Student: Which surface does this binder cover? The target is phosphoglycolate phosphatase from Archaea, possibly just one domain of it: MIKLIIFDFDGTLVDTKEMIFKIIKDTFNKFNYQITSALIKEHLGNSPIRGTLKHLGINQKHIESVVSHSNAQTIKLSKKIKQAESLLVLKKLKQNKIILSNNVSQFINAVLENLGITFFDKVYGAEDFETKEQKIKQIMKKEKLFPNEIIYVGDKTVDVDVARSVRCVSVIISHKASWSTRKEVAAKHPDFIIKDFSELPKIVNELN
The starting design, a 75-residue minibinder, is: RRRRRRRRRRRTETFEFRFKNGGRIRPFRVTFTTDADGSNVSVIIEPANGDSSDVSPDELALVLFLLHFRETFFN

A model of the two together, with the target as the first chain:
Amino acid sequence: MIKLIIFDFDGTLVDTKEMIFKIIKDTFNKFNYQITSALIKEHLGNSPIRGTLKHLGINQKHIESVVSHSNAQTIKLSKKIKQAESLLVLKKLKQNKIILSNNVSQFINAVLENLGITFFDKVYGAEDFETKEQKIKQIMKKEKLFPNEIIYVGDKTVDVDVARSVRCVSVIISHKASWSTRKEVAAKHPDFIIKDFSELPKIVNELN
Amino acid sequence: RRRRRRRRRRRTETFEFRFKNGGRIRPFRVTFTTDADGSNVSVIIEPANGDSSDVSPDELALVLFLLHFRETFFN
């Protein structure tokens, strides 16, 4: 019986691609450098070493300036972020629903507030965990959940790796907001691939 | 029976970032090294493809900025 559904945020619940490209290009231009959308997409691909920047402790003047500018622009642009078309279907699910994201919770909450979305029980941002895998294991222990009682929902190949690492059910949405292609995700062999969230209630009923 | 002493295994990943300054595309080699448990992280950012120019503070900041976005939105 499914008791908890965990959602990634960027690319899964909302489409952040245009914002990301704008912020990166504007930041590079501020420093008299240029980067194309093609290079941004190439550079922001999957990385097997995750969570590493939190531990570097790099606190150089230039890093602080770039990150501060990025954060300010991210918050300012949060009002323009669009939800996934089928997102409101999730309101009908009786299971507890949480967000687990490497983004900062301030940004996530700003976007949710702007969209009027109030049905997630908890938001865990980057400041709340070391790795998604570790956080999911902590939740399982605290809530006394078995892995097969949890669905992890994402849009990227790395989301399959997260779910597999903790042995919970993987559901990958392949829609307009997604960063990974359906072909890329299928090659990772998730438990389910869906086109929109209207398919999720059926999956929950099948696993119950 | 001899207890096997496990050496600390460090994992290394290397990839390249490229961006443009004044009409010139400049490649950077980024090397992450971490212990198997994710501790003791180090990163090396250096010119790639035989470029002997030092990485400027601005270039370092921009490479770290891209890594920040990669971790935030893709990991």

Tutor: It covers a patch with several characters. A greasy helix face on the target offers I20, I23, I24, T27 and F28, with F31 close by. Next to it runs an edge, Y33 to I35, then a polar spot at E42 and H43. A long loop from S47 to N59 includes the charged R50, and D10, N103 and W179 lie toward the far end. The binder meets all this with three strands and one long helix. Every structure and every effect discussed here is computed, not measured.

Student: Round one is F19W, on the binder's first strand. What does F19 do there?

Tutor: F19 sits against the target's F28, Y33 and I35. The replacement is predicted to be deleterious, so the parent stays as it was. The model doesn't settle where W19 rests. Tryptophan is the larger ring, and perhaps this spot has no room for it.

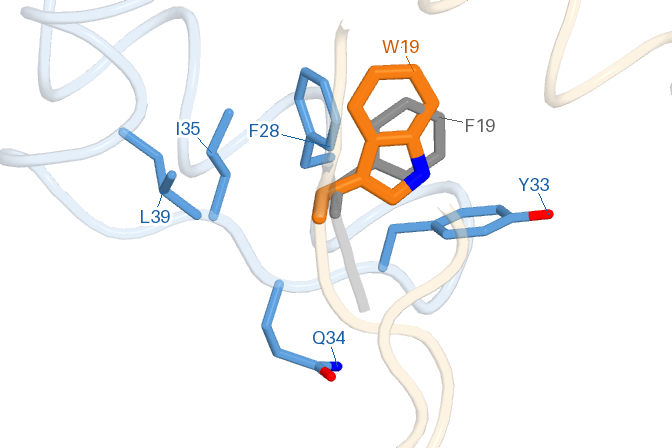
F19W on the binder, with the old side chain in gray, the new one in orange and the target's F28, Y33, Q34, I35 and L39 in blue. Only one of the repeated predictions is pictured each time, with dashes for its possible hydrogen bonds; the text counts only contacts that most of the models share.

Student: Next is L67V, on the helix. What is at stake?

Tutor: L67 rests on the target's L53, in the long loop. This replacement, too, is predicted to be deleterious, and the parent keeps its leucine. V67 has no clearly modelled position. Valine is shorter, so it may reach L53 less well.

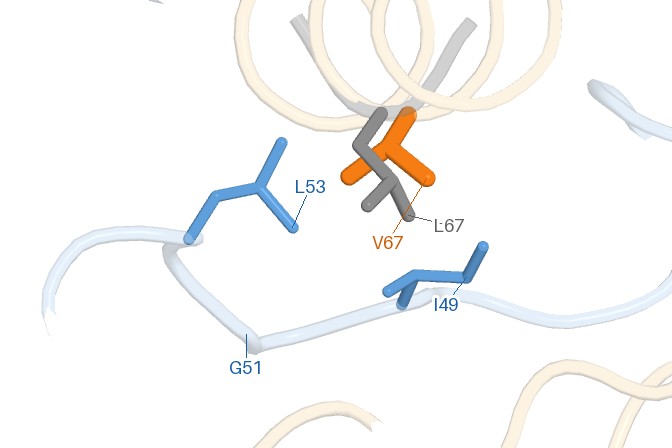
L67V on the binder, near the target's I49, G51 and L53.

Student: Now F74M, near the helix's end. Which target residues does F74 meet?

Tutor: It lies against L44 and W179. The replacement is predicted to be beneficial, and M74 joins the parent. M74 touches the same two residues, while the neighboring N75 gains a backbone hydrogen bond to the target's K132. The contacts explain little of the gain; methionine's flexibility may help it settle against W179.

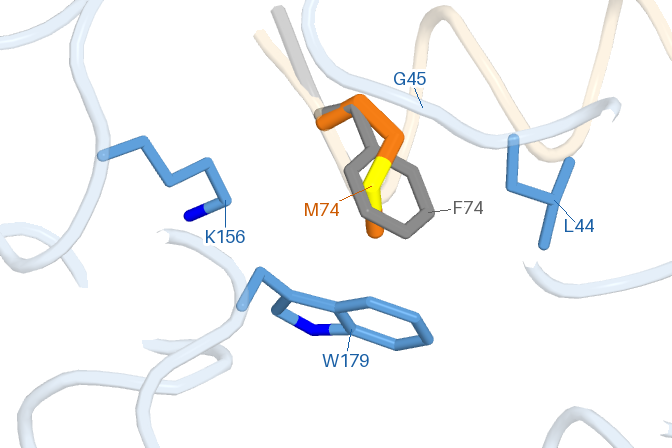
F74M on the binder, near the target's L44, G45, K156 and W179.

Student: The next round pairs N21D, on the first strand, with L67M. What do the old residues do?

Tutor: N21 packs against the target's Y33, and L67 has only a faint contact with L53 in this parent. Together the replacements are predicted to be strongly deleterious, and neither is kept. Neither new side chain is placed with confidence, so the contacts don't explain the size of the loss, and the pair can't show which change matters more.

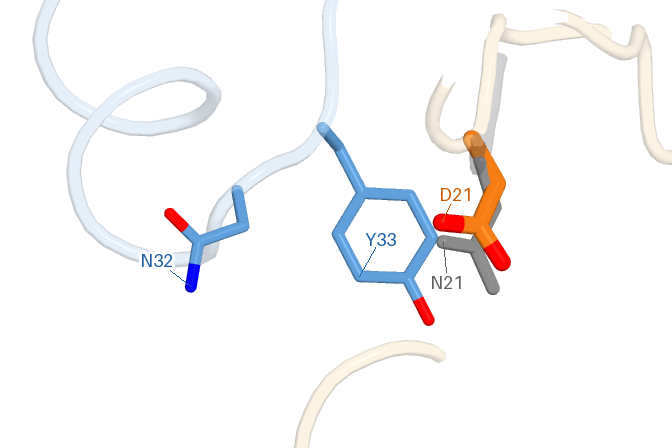
N21D on the binder, near the target's N32 and Y33.

Student: What about E71R, which reverses a charge on the helix?

Tutor: E71 packs on the target's G51 and T52, and its side chain hydrogen-bonds to the backbone of L53. The swap is predicted to be deleterious, so E71 remains. R71 bonds to the backbone of G51 instead, but the packing on G51 and T52 is gone. A likely reason is charge: the target's R50 is nearby, and a second arginine suits that neighborhood poorly.

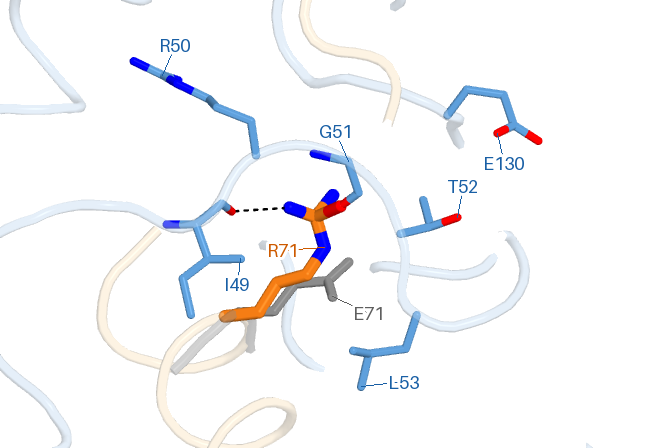
E71R on the binder, near the target's I49, R50, G51, T52, L53 and E130.

Student: Then D58E and F65N come together, both on the helix. Where do they sit?

Tutor: D58 packs on the target's F31. F65 is buried among I24, T27, F28, V66 and S70. The pair is predicted to be deleterious and is dropped. E58 still touches F31, whereas N65 keeps only a hydrogen bond to S70. Putting a polar side chain in a greasy pocket is the probable cost, though the round doesn't separate the two changes.

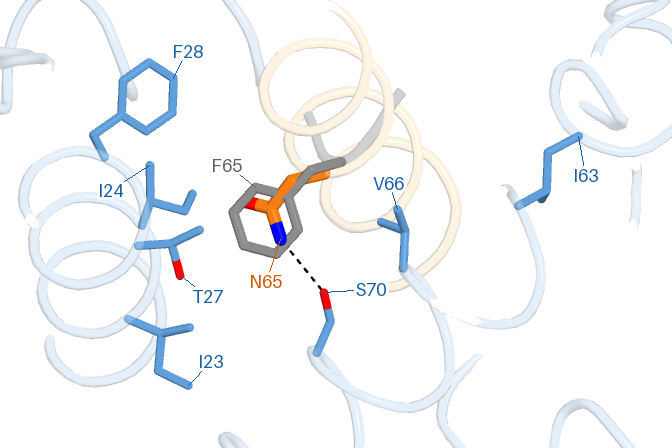
F65N on the binder, near the target's I23, I24, T27, F28, I63, V66 and S70.

Student: Another pair: K20Y and N21K, neighbors on the first strand. What do K20 and N21 contribute?

Tutor: K20 pairs with the target's Q34 backbone to backbone and packs on it, while N21 packs on Y33. The double replacement is predicted to be strongly beneficial, and both changes enter the parent. Y20 keeps the pairing with Q34 and adds contact with L39; K21 still packs on Y33. The tyrosine's larger, aromatic surface may account for part of the gain, but the credit can't be divided between the two.

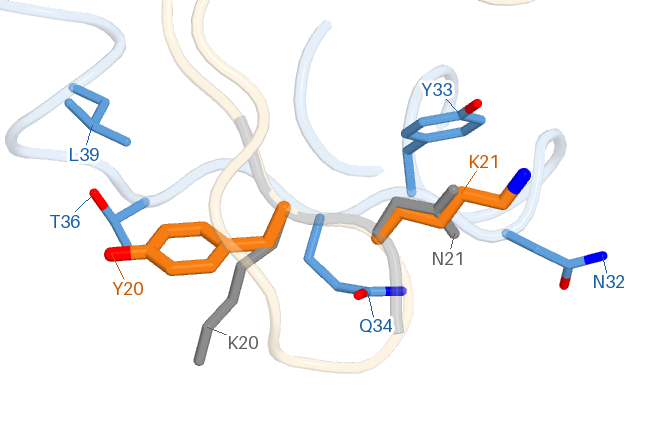
K20Y and N21K on the binder, near the target's N32, Y33, Q34, T36 and L39.

Student: F73Y adds just a hydroxyl near the helix's end. What surrounds F73?

Tutor: The target's D10, M19, I20 and N103. The replacement is predicted to be neutral, and the parent keeps F73. Y73 holds all four contacts and gains a hydrogen bond to N103, while H68 elsewhere loses one to S70. The new bond may simply be offset, for instance by the cost of stripping water from the hydroxyl.

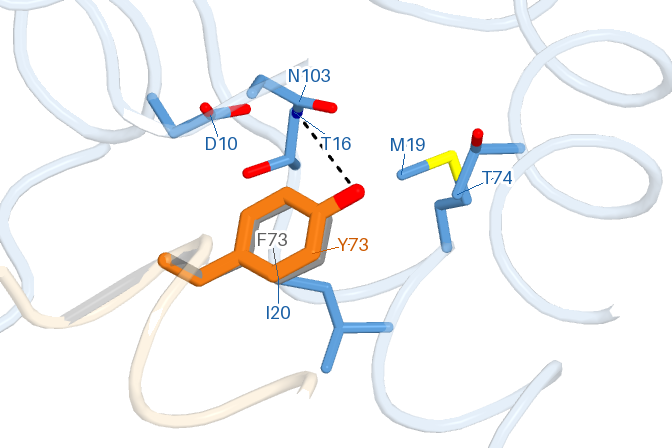
F73Y on the binder, near the target's D10, T16, M19, I20, T74 and N103.

Student: The same F73Y returns, now with E71M. What does E71 touch in the current parent?

Tutor: It packs on the target's G51 and L53, and its side chain bonds to the backbone of L53. The combination is predicted to be neutral, so nothing carries forward. M71 gives up that bond but spreads over I49, G51, T52 and L53; Y73 again bonds to N103. Greasy contact may be making up for the lost polar one, and methionine, unlike arginine, brings no positive charge near R50.

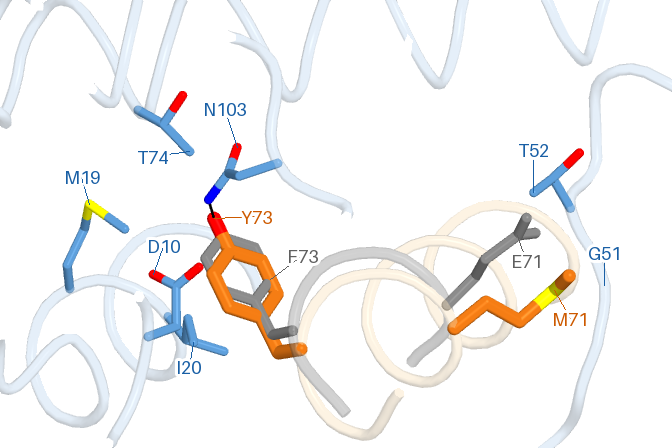
E71M and F73Y on the binder, near the target's D10, M19, I20, G51, T52, T74 and N103.

Student: Next, R18S on the first strand goes with N40V in a binder loop. What might be lost?

Tutor: R18 forms a salt bridge with the target's E42, packs on L39 and makes a backbone hydrogen bond to H43. N40 has no steady contact. The result is predicted to be neutral, and the parent is unchanged. S18 retains only the backbone bond, but V40 now packs on G51, T52, L53 and L56 and pairs with T52 through its backbone. Those gains may offset the lost salt bridge, though neither change is tested alone.

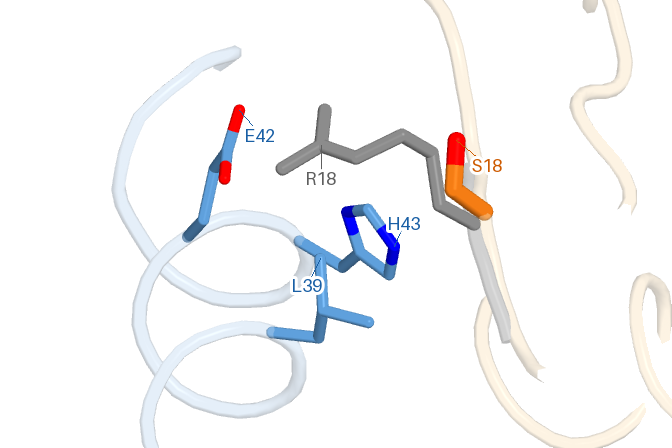
R18S on the binder, near the target's L39, E42 and H43.

Student: H68S shrinks a helix side chain. What does H68 hold?

Tutor: It packs on the target's L53, V66 and V67 and hydrogen-bonds to S70. Even so, losing it is predicted to be neutral, and H68 stays. S68 scarcely reaches L53. The histidine's contacts apparently add little overall, perhaps because burying its polar ring has a cost of its own.

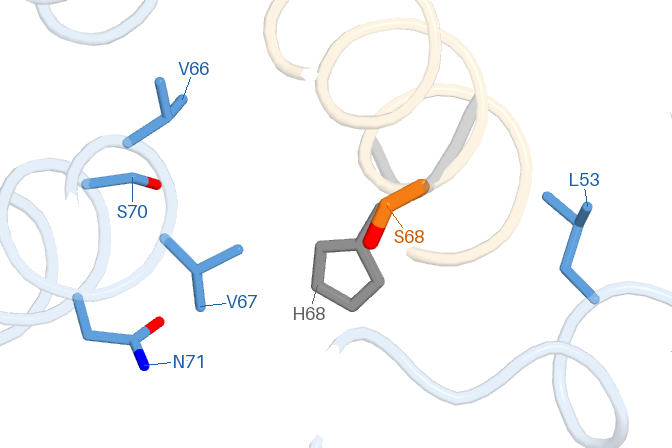
H68S on the binder, near the target's L53, V66, V67, S70 and N71.

Student: F32V trims a ring on the second strand. What does that ring touch?

Tutor: It packs on the target's I49. This replacement is predicted to be neutral, so the parent retains F32. V32 still packs on I49, which suggests that a smaller greasy side chain is enough here.

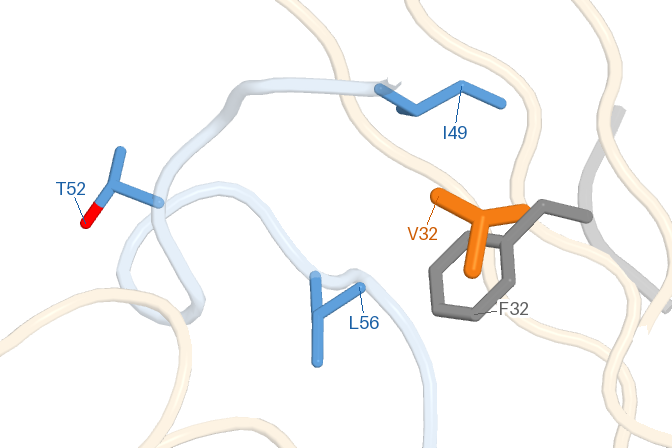
F32V on the binder, near the target's I49, T52 and L56.

Student: Now S39R, in the binder's loop, comes with F73Y again. Does S39 touch anything?

Tutor: Nothing steadily, while F73 still packs on the target's D10, M19, I20 and N103. The pair is predicted to be neutral and isn't adopted. R39 only grazes E130, too loosely for their opposite charges to count for much. Y73 keeps its packing, bonds to N103 and adds a backbone hydrogen bond to K156.

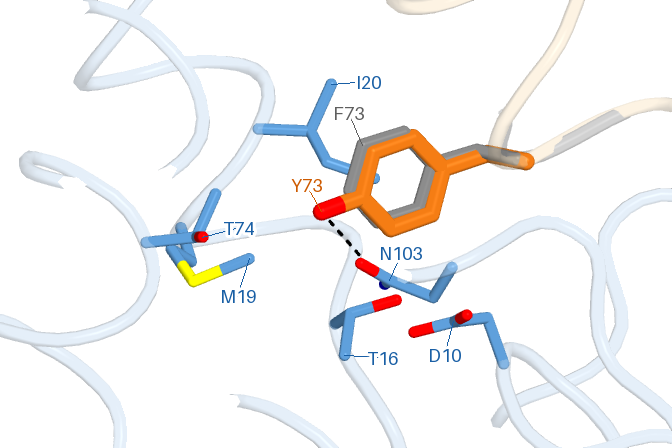
F73Y on the binder, near the target's D10, T16, M19, I20, T74 and N103.

Student: F15V and F17M both remove rings from the first strand. What do those rings do?

Tutor: F15 packs on the target's I49, and F17 on H43. Together the replacements are predicted to be neutral, and the parent stands. V15 merely brushes N46, while M17 still packs on H43. Neither ring seems essential, at least when both change together.

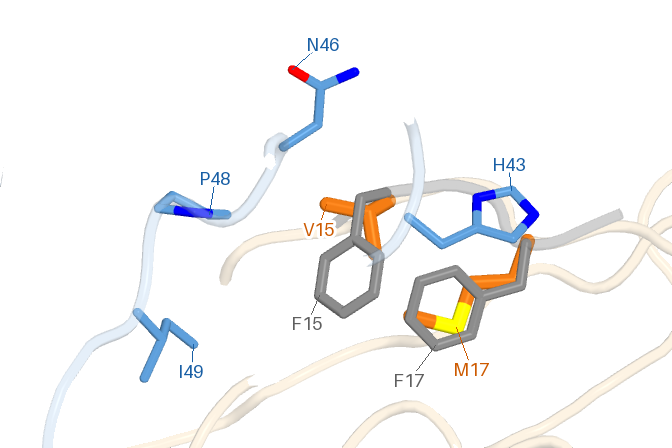
F15V and F17M on the binder, near the target's H43, N46, P48 and I49.

Student: And E59Y, at the start of the helix?

Tutor: E59 packs on the target's Y33 and hydrogen-bonds to it. The replacement is predicted to be strongly deleterious, and E59 stays. Y59 still packs on Y33, but the hydrogen bond is gone, and V41, V43 and L66 lose contacts elsewhere. The bulkier ring may be disturbing the fit around it.

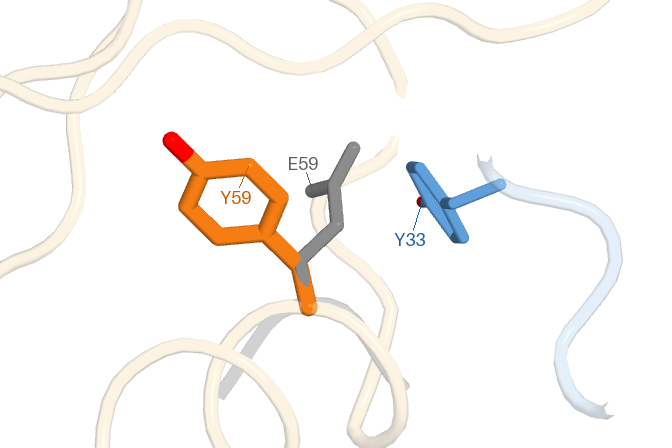
E59Y on the binder, near the target's Y33.

Student: So which design comes out best?

Tutor: The parent carrying F74M, K20Y and N21K, which is predicted to be far better than the start: RRRRRRRRRRRTETFEFRFYKGGRIRPFRVTFTTDADGSNVSVIIEPANGDSSDVSPDELALVLFLLHFRETFMN

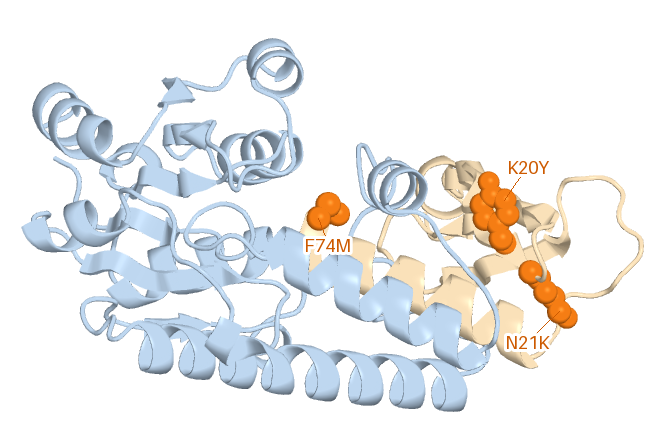
The whole final complex, with the target in pale blue, the binder in pale orange and the side chains that differ from the start as orange spheres.

Student: What, then, does this target want from a binder?

Tutor: The predictions favor greasy side chains of the right size against its helix face and the neighboring edge. Phenylalanine suits position 19, where tryptophan looks worse. Position 65 appears to want a greasy residue too, though asparagine was tried there only alongside D58E. At 67, leucine is favored over valine.

Beside Y33, position 59 favors glutamate, which can both pack and hydrogen-bond; tyrosine is best avoided. Y20 and K21 work well as a pair along the Q34 edge, with their separate shares unknown. Near R50, avoid arginine at 71; glutamate suits it, and methionine looks tolerable, judged only alongside F73Y. Methionine is preferred to phenylalanine at 74, beside L44 and W179.

Other positions are more forgiving. Position 73 accepts phenylalanine or tyrosine, 32 accepts phenylalanine or valine, and 68 accepts histidine or serine. The changes at 15 and 17, and at 18 and 40, look harmless only as pairs. An extra hydrogen bond, then, is no guarantee of a better design.